Mutating a nanobody against a Halobacterial output domain-containing protein

The target is the Halobacterial output domain-containing protein from Salinadaptatus halalkaliphilus: MSDPTESQSHTTTRPISERVIRAVASHEGRDPLDLEPPLYDAINPESLDALFKQDTVDGRLTFEWQGYRIDVTADGSVDLTKR

The starting nanobody, numbered sequentially along the chain: DVQLVESGGGLVQAGGSLRLSCAASGFTDDNGVMYWGRQAPGKGREWVSGIILPNGGKAYASSVKGRFTISRDNAKNTLYLQMNNLKPEDTALYYCVKLPLERLDDYGVFRVNDYWGQGTQVTVSS

Computed backbone of the complex, before any changes:
């Protein structure tokens, strides 16, 4: 029987807040868990995730965190502009 | 126990401006999401603009970006929508919604009660 750990985990749909964290961490070359200050200092992550669960067709949110201007769209796209 | 009352609608010529207000009462927390939606005659509801409380970001539908500005007076618990350069296609019943976000259990279930105002009519004539 094959080793169970050989199964590829499938990428699940990530919450918008997690996509933001990962985008910044990737751009900084850092572990997401090591980002300072944490996302919740800039924006409530649960509220961020709920904003776009309302079947928003083309909404766009802009905020700042970690020295970035962060633009998030309803389709889950995250754009970073270093400030 | 949250009550939302919209005002400021009316009849306006294309190119004109209106400022909508949504007075909220019964808040115990200053969290979650507030947004404006609209519904034109014979159409489905359309999300217009939202704000993450208390001082989070602001979001806009592409159809209103650059013309509409959402804001909130935290001291008065009042949400505003400044609408400039109005077009006939902006004609709709505009309503505000509050989405309080509270975790209900350890399984990640959130409170999903939405609070809705009755709406205020905006009519834009050519």
């Amino acid at each position: 029987m094959s080793d169970p750990t050989e199964s590829q985990s499938h990428t699940t749909t990530r919450p918008i807040s997690e996509r933001v964290i990962r985008a910044v961490a990737s751009h900084e070359g850092r572990d997401p868990l090591d980002l300072e200050p944490p996302l919740y200092d800039a924006i409530n992550p649960e509220s961020l995730d709920a904003l776009f669960k309302q079947d928003t067709v083309d909404g766009r949110l802009t905020f700042e965190w970690q020295g970035y201007r962060i633009d998030v769209t309803a389709d889950g796209s995250v754009d970073l502009t270093k400030r | 126990d949250v009550q939302l009352v919209e005002s400021g609608g009316g009849l306006v010529q294309a190119g004109g401006s209106l400022r909508l207000s949504c007075a909220a009462s019964g808040f115990t927390d200053d969290n979650g999401v507030m947004y404006w939606g609209r519904q034109a005659p014979g159409k489905g509801r359309e999300w217009v603009s939202g704000i993450i409380l208390p001082n989070g970001g602001k979001a806009y539908a592409s159809s209103v970006k650059g013309r509409f500005t959402i804001s909130r007076d935290n001291a008065k618990n009042t949400l505003y929508l400044q609408m400039n350069n109005l077009k006939p296609e902006d004609t709709a019943l505009y309503y505000c919604v509050k989405l309080p976000l509270e975790r209900l259990d350890d399984y990640g279930v959130f409170r999903v009660n939405d609070y809705w105002g009755q709406g205020t009519q905006v009519t834009v004539s050519s």

All structures and effects described here are computed predictions, and none has been measured in an experiment.

Mutant 1. p.Leu99Tyr is predicted to be neutral for binding. In the binder's CDR3, Leu99 rests against target Gln54, whereas tyrosine rests against neighboring Lys53. One contact appears to replace another without a net gain, so the starting design remains the parent sequence.

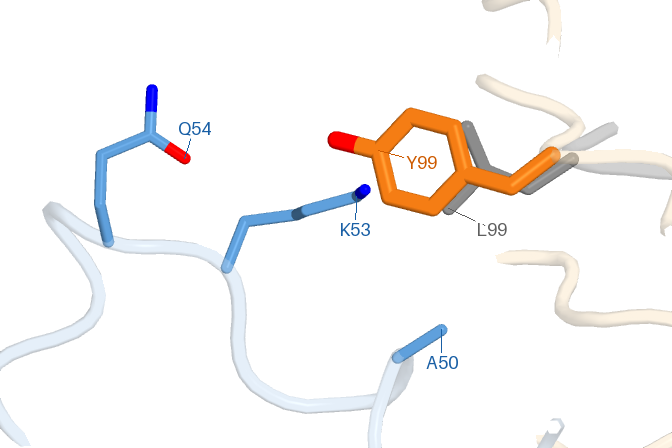
The p.Leu99Tyr site near target Ala50, Lys53 and Gln54, with the old side chain gray, the new one orange and target residues blue. Each close-up shows one of several predicted models, with close polar atoms joined by dashes; the text follows the consensus of the predictions, so the two can differ.

Mutant 2. It seems that the p.Val33Asn variant binds the target far less strongly than the parent sequence, according to the model. Val33 in CDR1 lies against Ser47 and Leu51 of a target helix. With asparagine, no reliable complex emerges, probably because a polar amide is poorly suited to covering leucine.

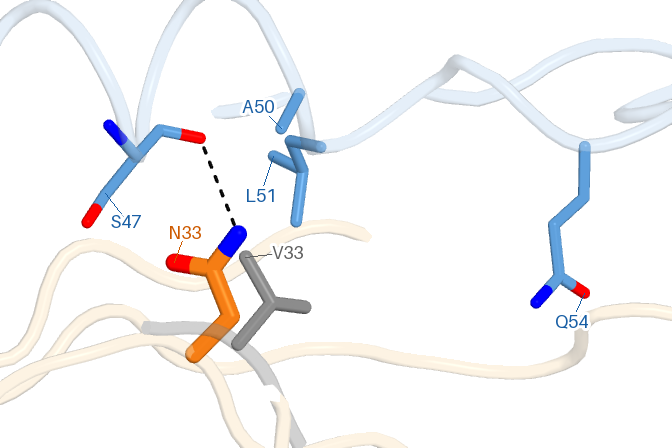
The p.Val33Asn site with target Ser47, Ala50, Leu51 and Gln54.

Mutant 3. The p.Leu101Phe mutation is expected to spare affinity for the target. The aromatic ring keeps this CDR3 position's contacts with target Ser47 and Ala50 and adds Glu46, but binder Phe110 loses its own contact with Glu46. The changes may cancel out, and the mutation is not kept.

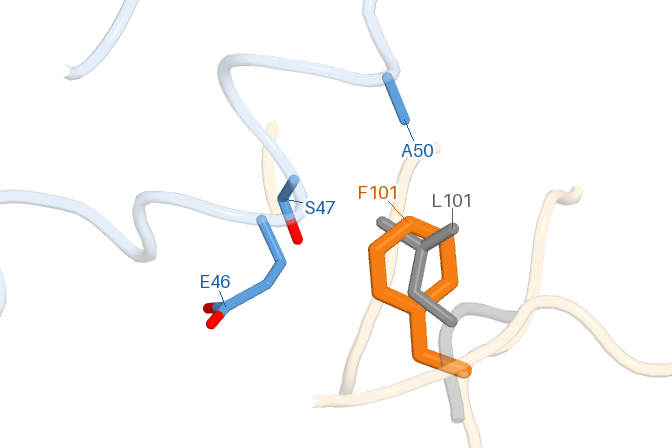
The p.Leu101Phe site with target Glu46, Ser47 and Ala50.

Mutant 4. p.Tyr35His/p.Gly57Trp/p.Leu101Asp gives what is likely, by prediction, a far poorer binder than the parent sequence. Originally, Tyr35 in CDR1 grazes target Gln54, Gly57 in CDR2 grazes Ile43, Leu61 and Thr62, and Leu101 covers Ser47 and Ala50. The mutant cannot be placed with confidence. Tryptophan's bulk or an aspartate near target Glu46 could be responsible, but the effects cannot be separated.

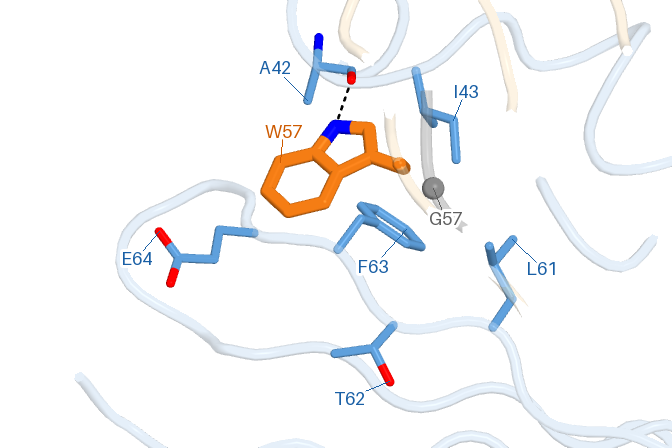
The p.Gly57Trp site with target Ala42, Ile43, Leu61, Thr62, Phe63 and Glu64.

Mutant 5. p.Lys58Pro/p.Arg103Tyr/p.Val112Leu is predicted to be favorable for binding. In CDR2, Pro58 skims target Arg60, Leu61 and Thr62 as lysine did. In CDR3, Tyr103 gives up arginine's salt bridge to target Glu46 and only brushes Asn44, while Leu112 reaches target Ala50, where valine had no lasting contact. Binder Val33 also gains Ala50, and Leu101 loses Ser47. Better nonpolar cover of the helix may outweigh the lost bridge, though no single mutation can be credited. All three enter the parent sequence.

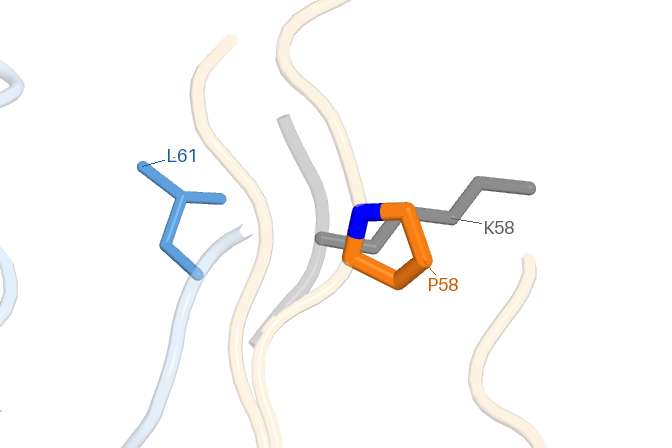
The p.Lys58Pro site with target Leu61.

Mutant 6. The model suggests that the p.Gly50Ser/p.Gly57Asp/p.Leu101Arg variant binds the target far less strongly than the new parent sequence. The two CDR2 glycines lie lightly against the target, Gly50 at Leu51 and Gly57 at Leu61 and Thr62, while Leu101 now leans on target Glu46. No dependable arrangement is found for the mutant. Polar groups beside the target's leucines may be costly, whatever arginine might offer Glu46.

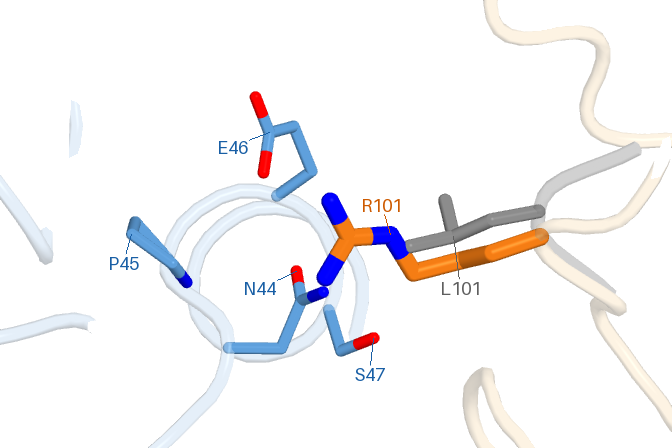
The p.Leu101Arg site, overlaid on the parent's pose, with target Asn44, Pro45, Glu46 and Ser47.

Mutant 7. The p.Gly50His/p.Leu99Tyr/p.Phe110Tyr combination is expected to compromise affinity severely. In the parent sequence, Gly50 and Leu99 just reach target Leu51 and Gln54, respectively, and Phe110 in CDR3 sits against Glu46. The mutant's placement is uncertain. Tyr99 was tolerated alone in the starting design, so suspicion falls more on the other two, perhaps on histidine crowding the space that glycine leaves.

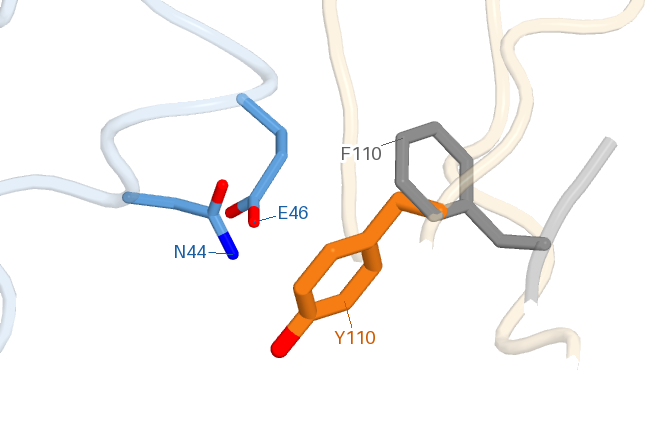
The p.Phe110Tyr site, overlaid on the parent's pose, with target Asn44 and Glu46.

Mutant 8. With p.Gly32Arg, the nanobody is likely a poorer binder than the parent sequence, as modelled. The backbone of Gly32 in CDR1 hydrogen-bonds to target Ser47, which arginine merely grazes. Binder Val33 and Leu112 also lose target Ala50, suggesting that a side chain here disturbs the fit along the helix.

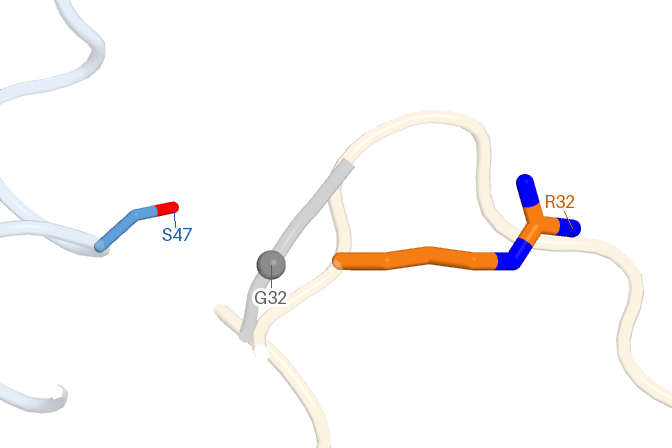
The p.Gly32Arg site with target Ser47.

Mutant 9. p.Gly57Asn is predicted to be highly unfavorable for binding. Glycine's faint contacts with target Leu61 and Thr62 give way to a complex too uncertain to interpret. The surrounding target surface is largely hydrophobic, so an amide may shed water there without finding hydrogen-bond partners.

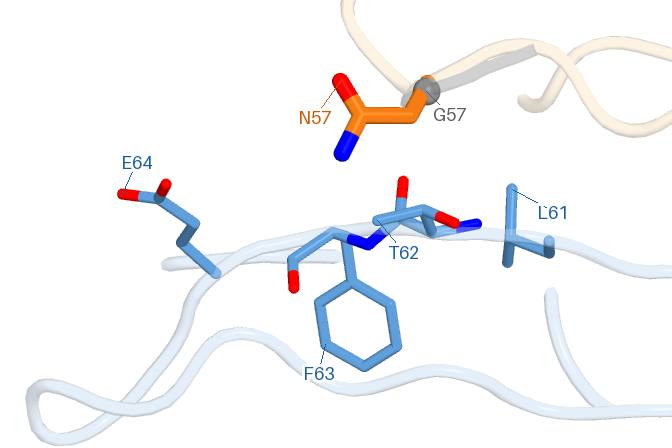
The p.Gly57Asn site, overlaid on the parent's pose, with target Leu61, Thr62, Phe63 and Glu64.

Mutant 10. In the model, the p.Gly57Phe variant seems to bind the target far less strongly than the parent sequence. The nanobody adopts another pose, in which Phe57 leaves target Leu61 and Thr62 to lie against Gln54 and form a backbone hydrogen bond with it. The rigid ring may not fit the original site, despite being hydrophobic.

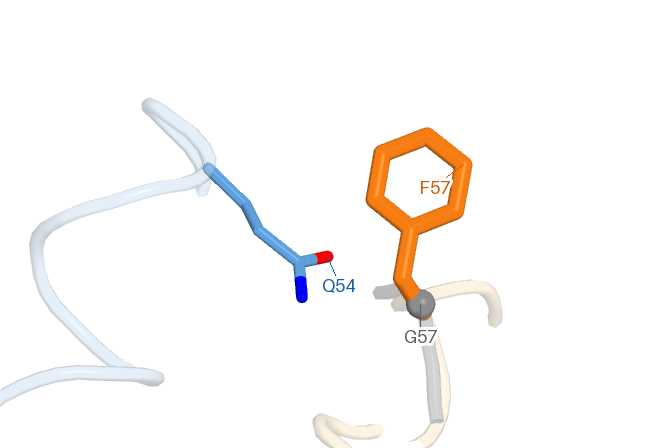
The p.Gly57Phe site with target Gln54, with the parent overlaid on the new pose.

Mutant 11. The p.Ile52Val/p.Leu101Pro/p.Leu112Phe combination is computed to compromise affinity greatly. Ile52 in CDR2 normally nestles among target Ile43, Ser47, Leu48 and Leu51, with Leu101 on Glu46 and Leu112 on Ala50. The mutant yields no trustworthy complex. Valine could underfill the hydrophobic patch, proline could distort CDR3, or phenylalanine could crowd the helix.

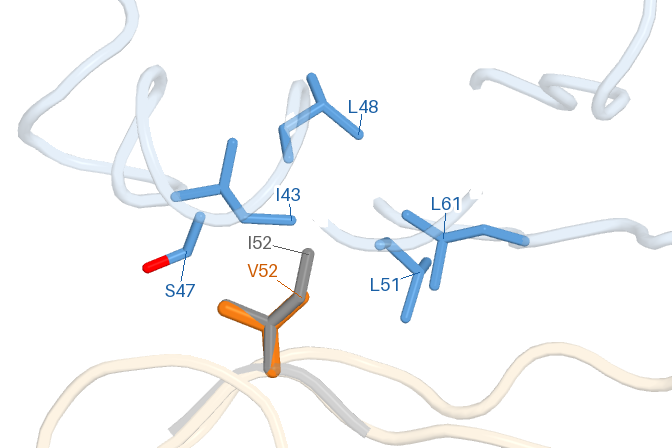
The p.Ile52Val site, overlaid on the parent's pose, with target Ile43, Ser47, Leu48, Leu51 and Leu61.

Mutant 12. p.Tyr35Leu/p.Ala59Ser/p.Leu101Ser likely makes a much poorer binder than the parent sequence, the model indicates. Before mutation, Tyr35 brushes target Gln54, Ala59 in CDR2 sits against Phe52 and Leu61, and Leu101 meets Glu46. Afterward, the binding mode is unresolved. Two nonpolar contacts are handed to serines, a plausible cost, although losing the tyrosine may also matter.

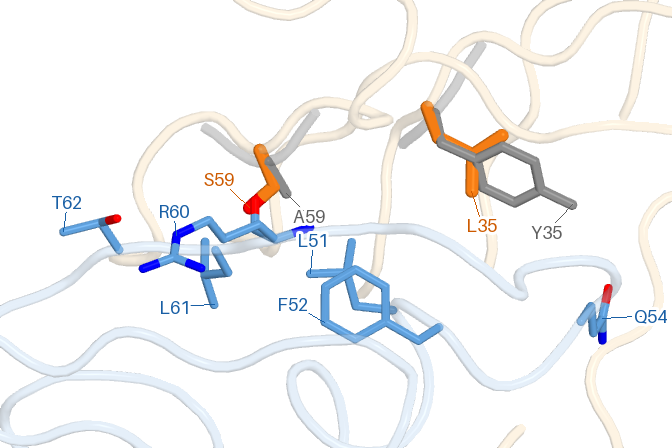
The p.Ala59Ser and p.Tyr35Leu sites, overlaid on the parent's pose, with target Leu51, Phe52, Gln54, Arg60, Leu61 and Thr62.

Mutant 13. p.Asp114Asn is predicted to be strongly unfavorable for binding. Asp114 in CDR3 has no persistent contact with the target, yet removing its charge leaves the nanobody without a reliable placement. The contacts do not explain this; an effect on loop shape is one possibility.

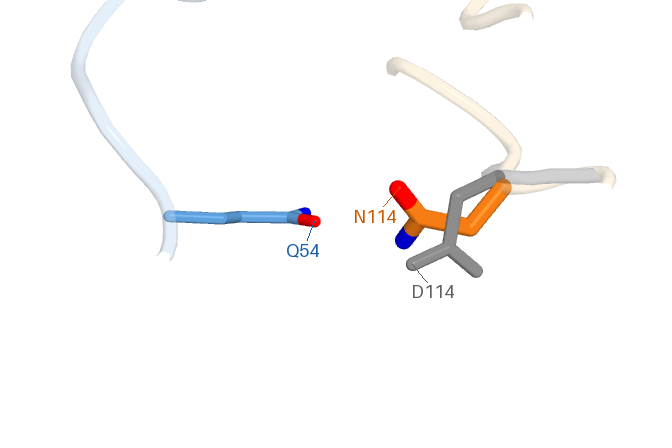
The p.Asp114Asn site, overlaid on the parent's pose, with target Gln54.

Mutant 14. It seems from the model that the p.Gly50Thr variant binds the target less strongly than the parent sequence. Glycine just reaches target Leu51, whereas threonine makes no consistent contact and the nanobody docks differently. The original pose may leave little room for a side chain here.

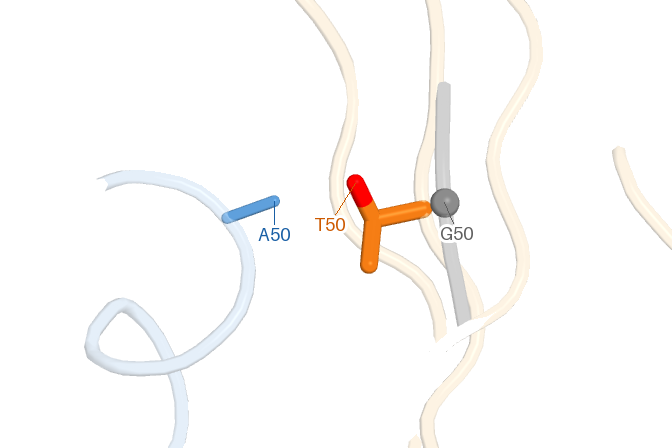
The p.Gly50Thr site with target Ala50, with the parent overlaid on the new pose.

Mutant 15. The p.Val33Leu/p.Gly50Met/p.Ile52Thr combination is expected to compromise affinity. In a different pose, Leu33 retains valine's contacts with target Ala50 and Leu51 but loses Ser47, and Met50 meets Ala50 instead of grazing Leu51. Thr52 touches target Thr56, abandoning isoleucine's contacts with Ile43, Ser47, Leu48 and Leu51. Losing that cluster probably hurts, though any of the three mutations could drive the rearrangement.

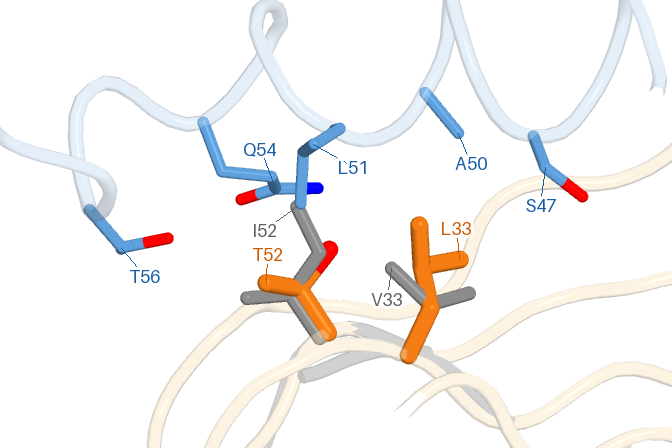
The p.Ile52Thr and p.Val33Leu sites with target Ser47, Ala50, Leu51, Gln54 and Thr56, with the parent overlaid on the new pose.

Mutant 16. p.Gly32Ala gives a likely poorer binder than the parent sequence, by prediction. The backbone hydrogen bond to target Ser47 dwindles to a slight touch, binder Val33 and Leu112 lose target Ala50, and binder Phe110 loses Glu46. Since even a methyl group echoes arginine's effect, the position appears to need glycine's small size or backbone freedom.

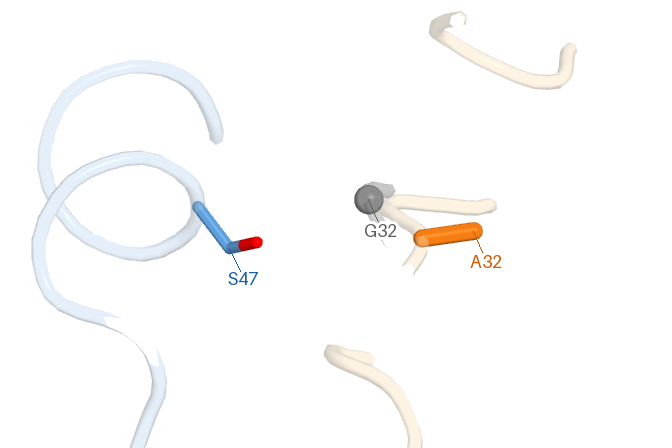
The p.Gly32Ala site with target Ser47.

Mutant 17. p.Gly57Ile is predicted to be favorable for binding. Where glycine only skimmed target Leu61 and Thr62, isoleucine settles against Ile43, Leu61 and Phe63. The pose shifts, costing binder Val33 and Leu112 their Ala50 contacts and Phe110 its Glu46 contact. A branched aliphatic chain apparently fills this hydrophobic site as the polar and aromatic ones could not, and Ile57 joins the parent sequence.

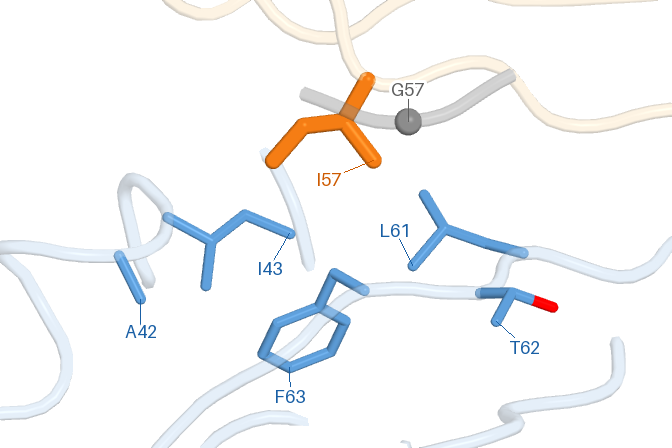
The p.Gly57Ile site with target Ala42, Ile43, Leu61, Thr62 and Phe63.

Mutant 18. As modelled, the p.Ile57Val variant binds the target far less strongly than the updated parent sequence. Valine loses the contacts with target Ile43, Leu61 and Phe63 and merely brushes Gln54. It is only one carbon smaller, so reach seems to matter here as well as hydrophobicity.

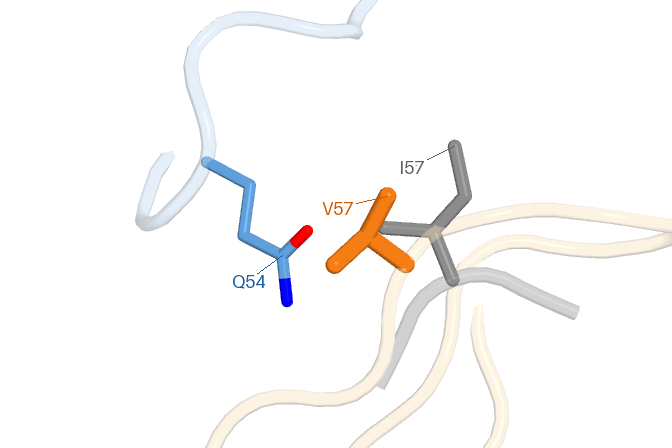
The p.Ile57Val site with target Gln54, with the parent overlaid on the new pose.

Mutant 19. The p.Leu99Val mutation is expected to boost affinity greatly. Both side chains only graze target Ala50 and Lys53, so direct contacts do not explain the gain. However, the pose shifts, the backbones of binder Gly32 and Leu53 gain hydrogen bonds to target Ser47, and binder Val33 recovers Ala50. The shorter side chain may let the loops seat better on the helix. Val99 is kept.

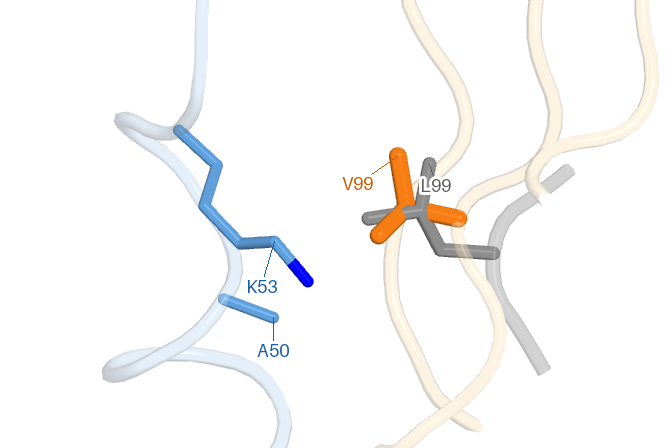
The p.Leu99Val site with target Ala50 and Lys53.

The best design carries p.Gly57Ile/p.Lys58Pro/p.Leu99Val/p.Arg103Tyr/p.Val112Leu and is predicted, with a confidently modelled interface, to bind far better than the starting nanobody: DVQLVESGGGLVQAGGSLRLSCAASGFTDDNGVMYWGRQAPGKGREWVSGIILPNGIPAYASSVKGRFTISRDNAKNTLYLQMNNLKPEDTALYYCVKVPLEYLDDYGVFRLNDYWGQGTQVTVSS

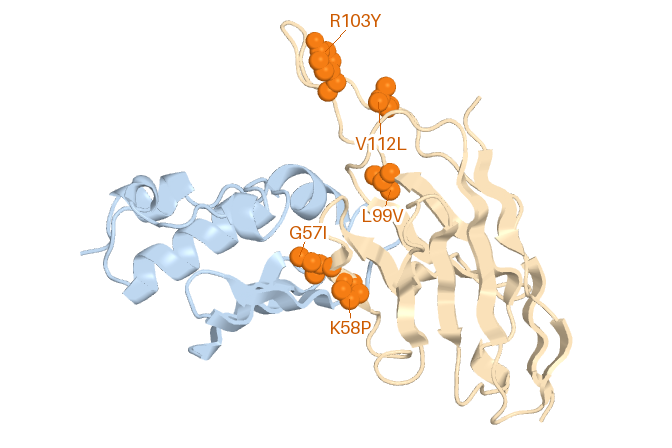
The final complex, with the target pale blue, the binder pale orange and side chains that differ from the start as orange spheres.

For this target, the predictions favor closely fitted nonpolar side chains supported by backbone hydrogen bonds. Binder Ile57 covers target Ile43, Leu61 and Phe63, Ile52 covers Ile43, Ser47 and Leu51, and Val33 covers Ala50 and Leu51. Binder Ala59 adds a small contact with target Leu61, and Leu101, where phenylalanine was also tolerated, lies on Glu46 and Ser47. At binder position 99, compact valine is preferred to leucine.

The favored polar contacts run from the backbones of binder Gly32 and Leu53 to target Ser47, and from binder Asn55 to the backbone of target Asn44. The framework contributes too: Tyr60 pairs backbones with target Arg60, Ser62 hydrogen-bonds to Asp58, and Trp47 rests on Leu51, Phe52, Thr56 and Gly59. A salt bridge to target Glu46 appears dispensable, while binder Arg111 remains near the like charge of target Lys53, a possible repulsion that no mutant addresses.

The predictions argue against adding side chains at binder Gly32 or Gly50, placing a polar amide at position 33, neutralizing Asp114, or replacing Ile57 with a shorter, polar or aromatic residue.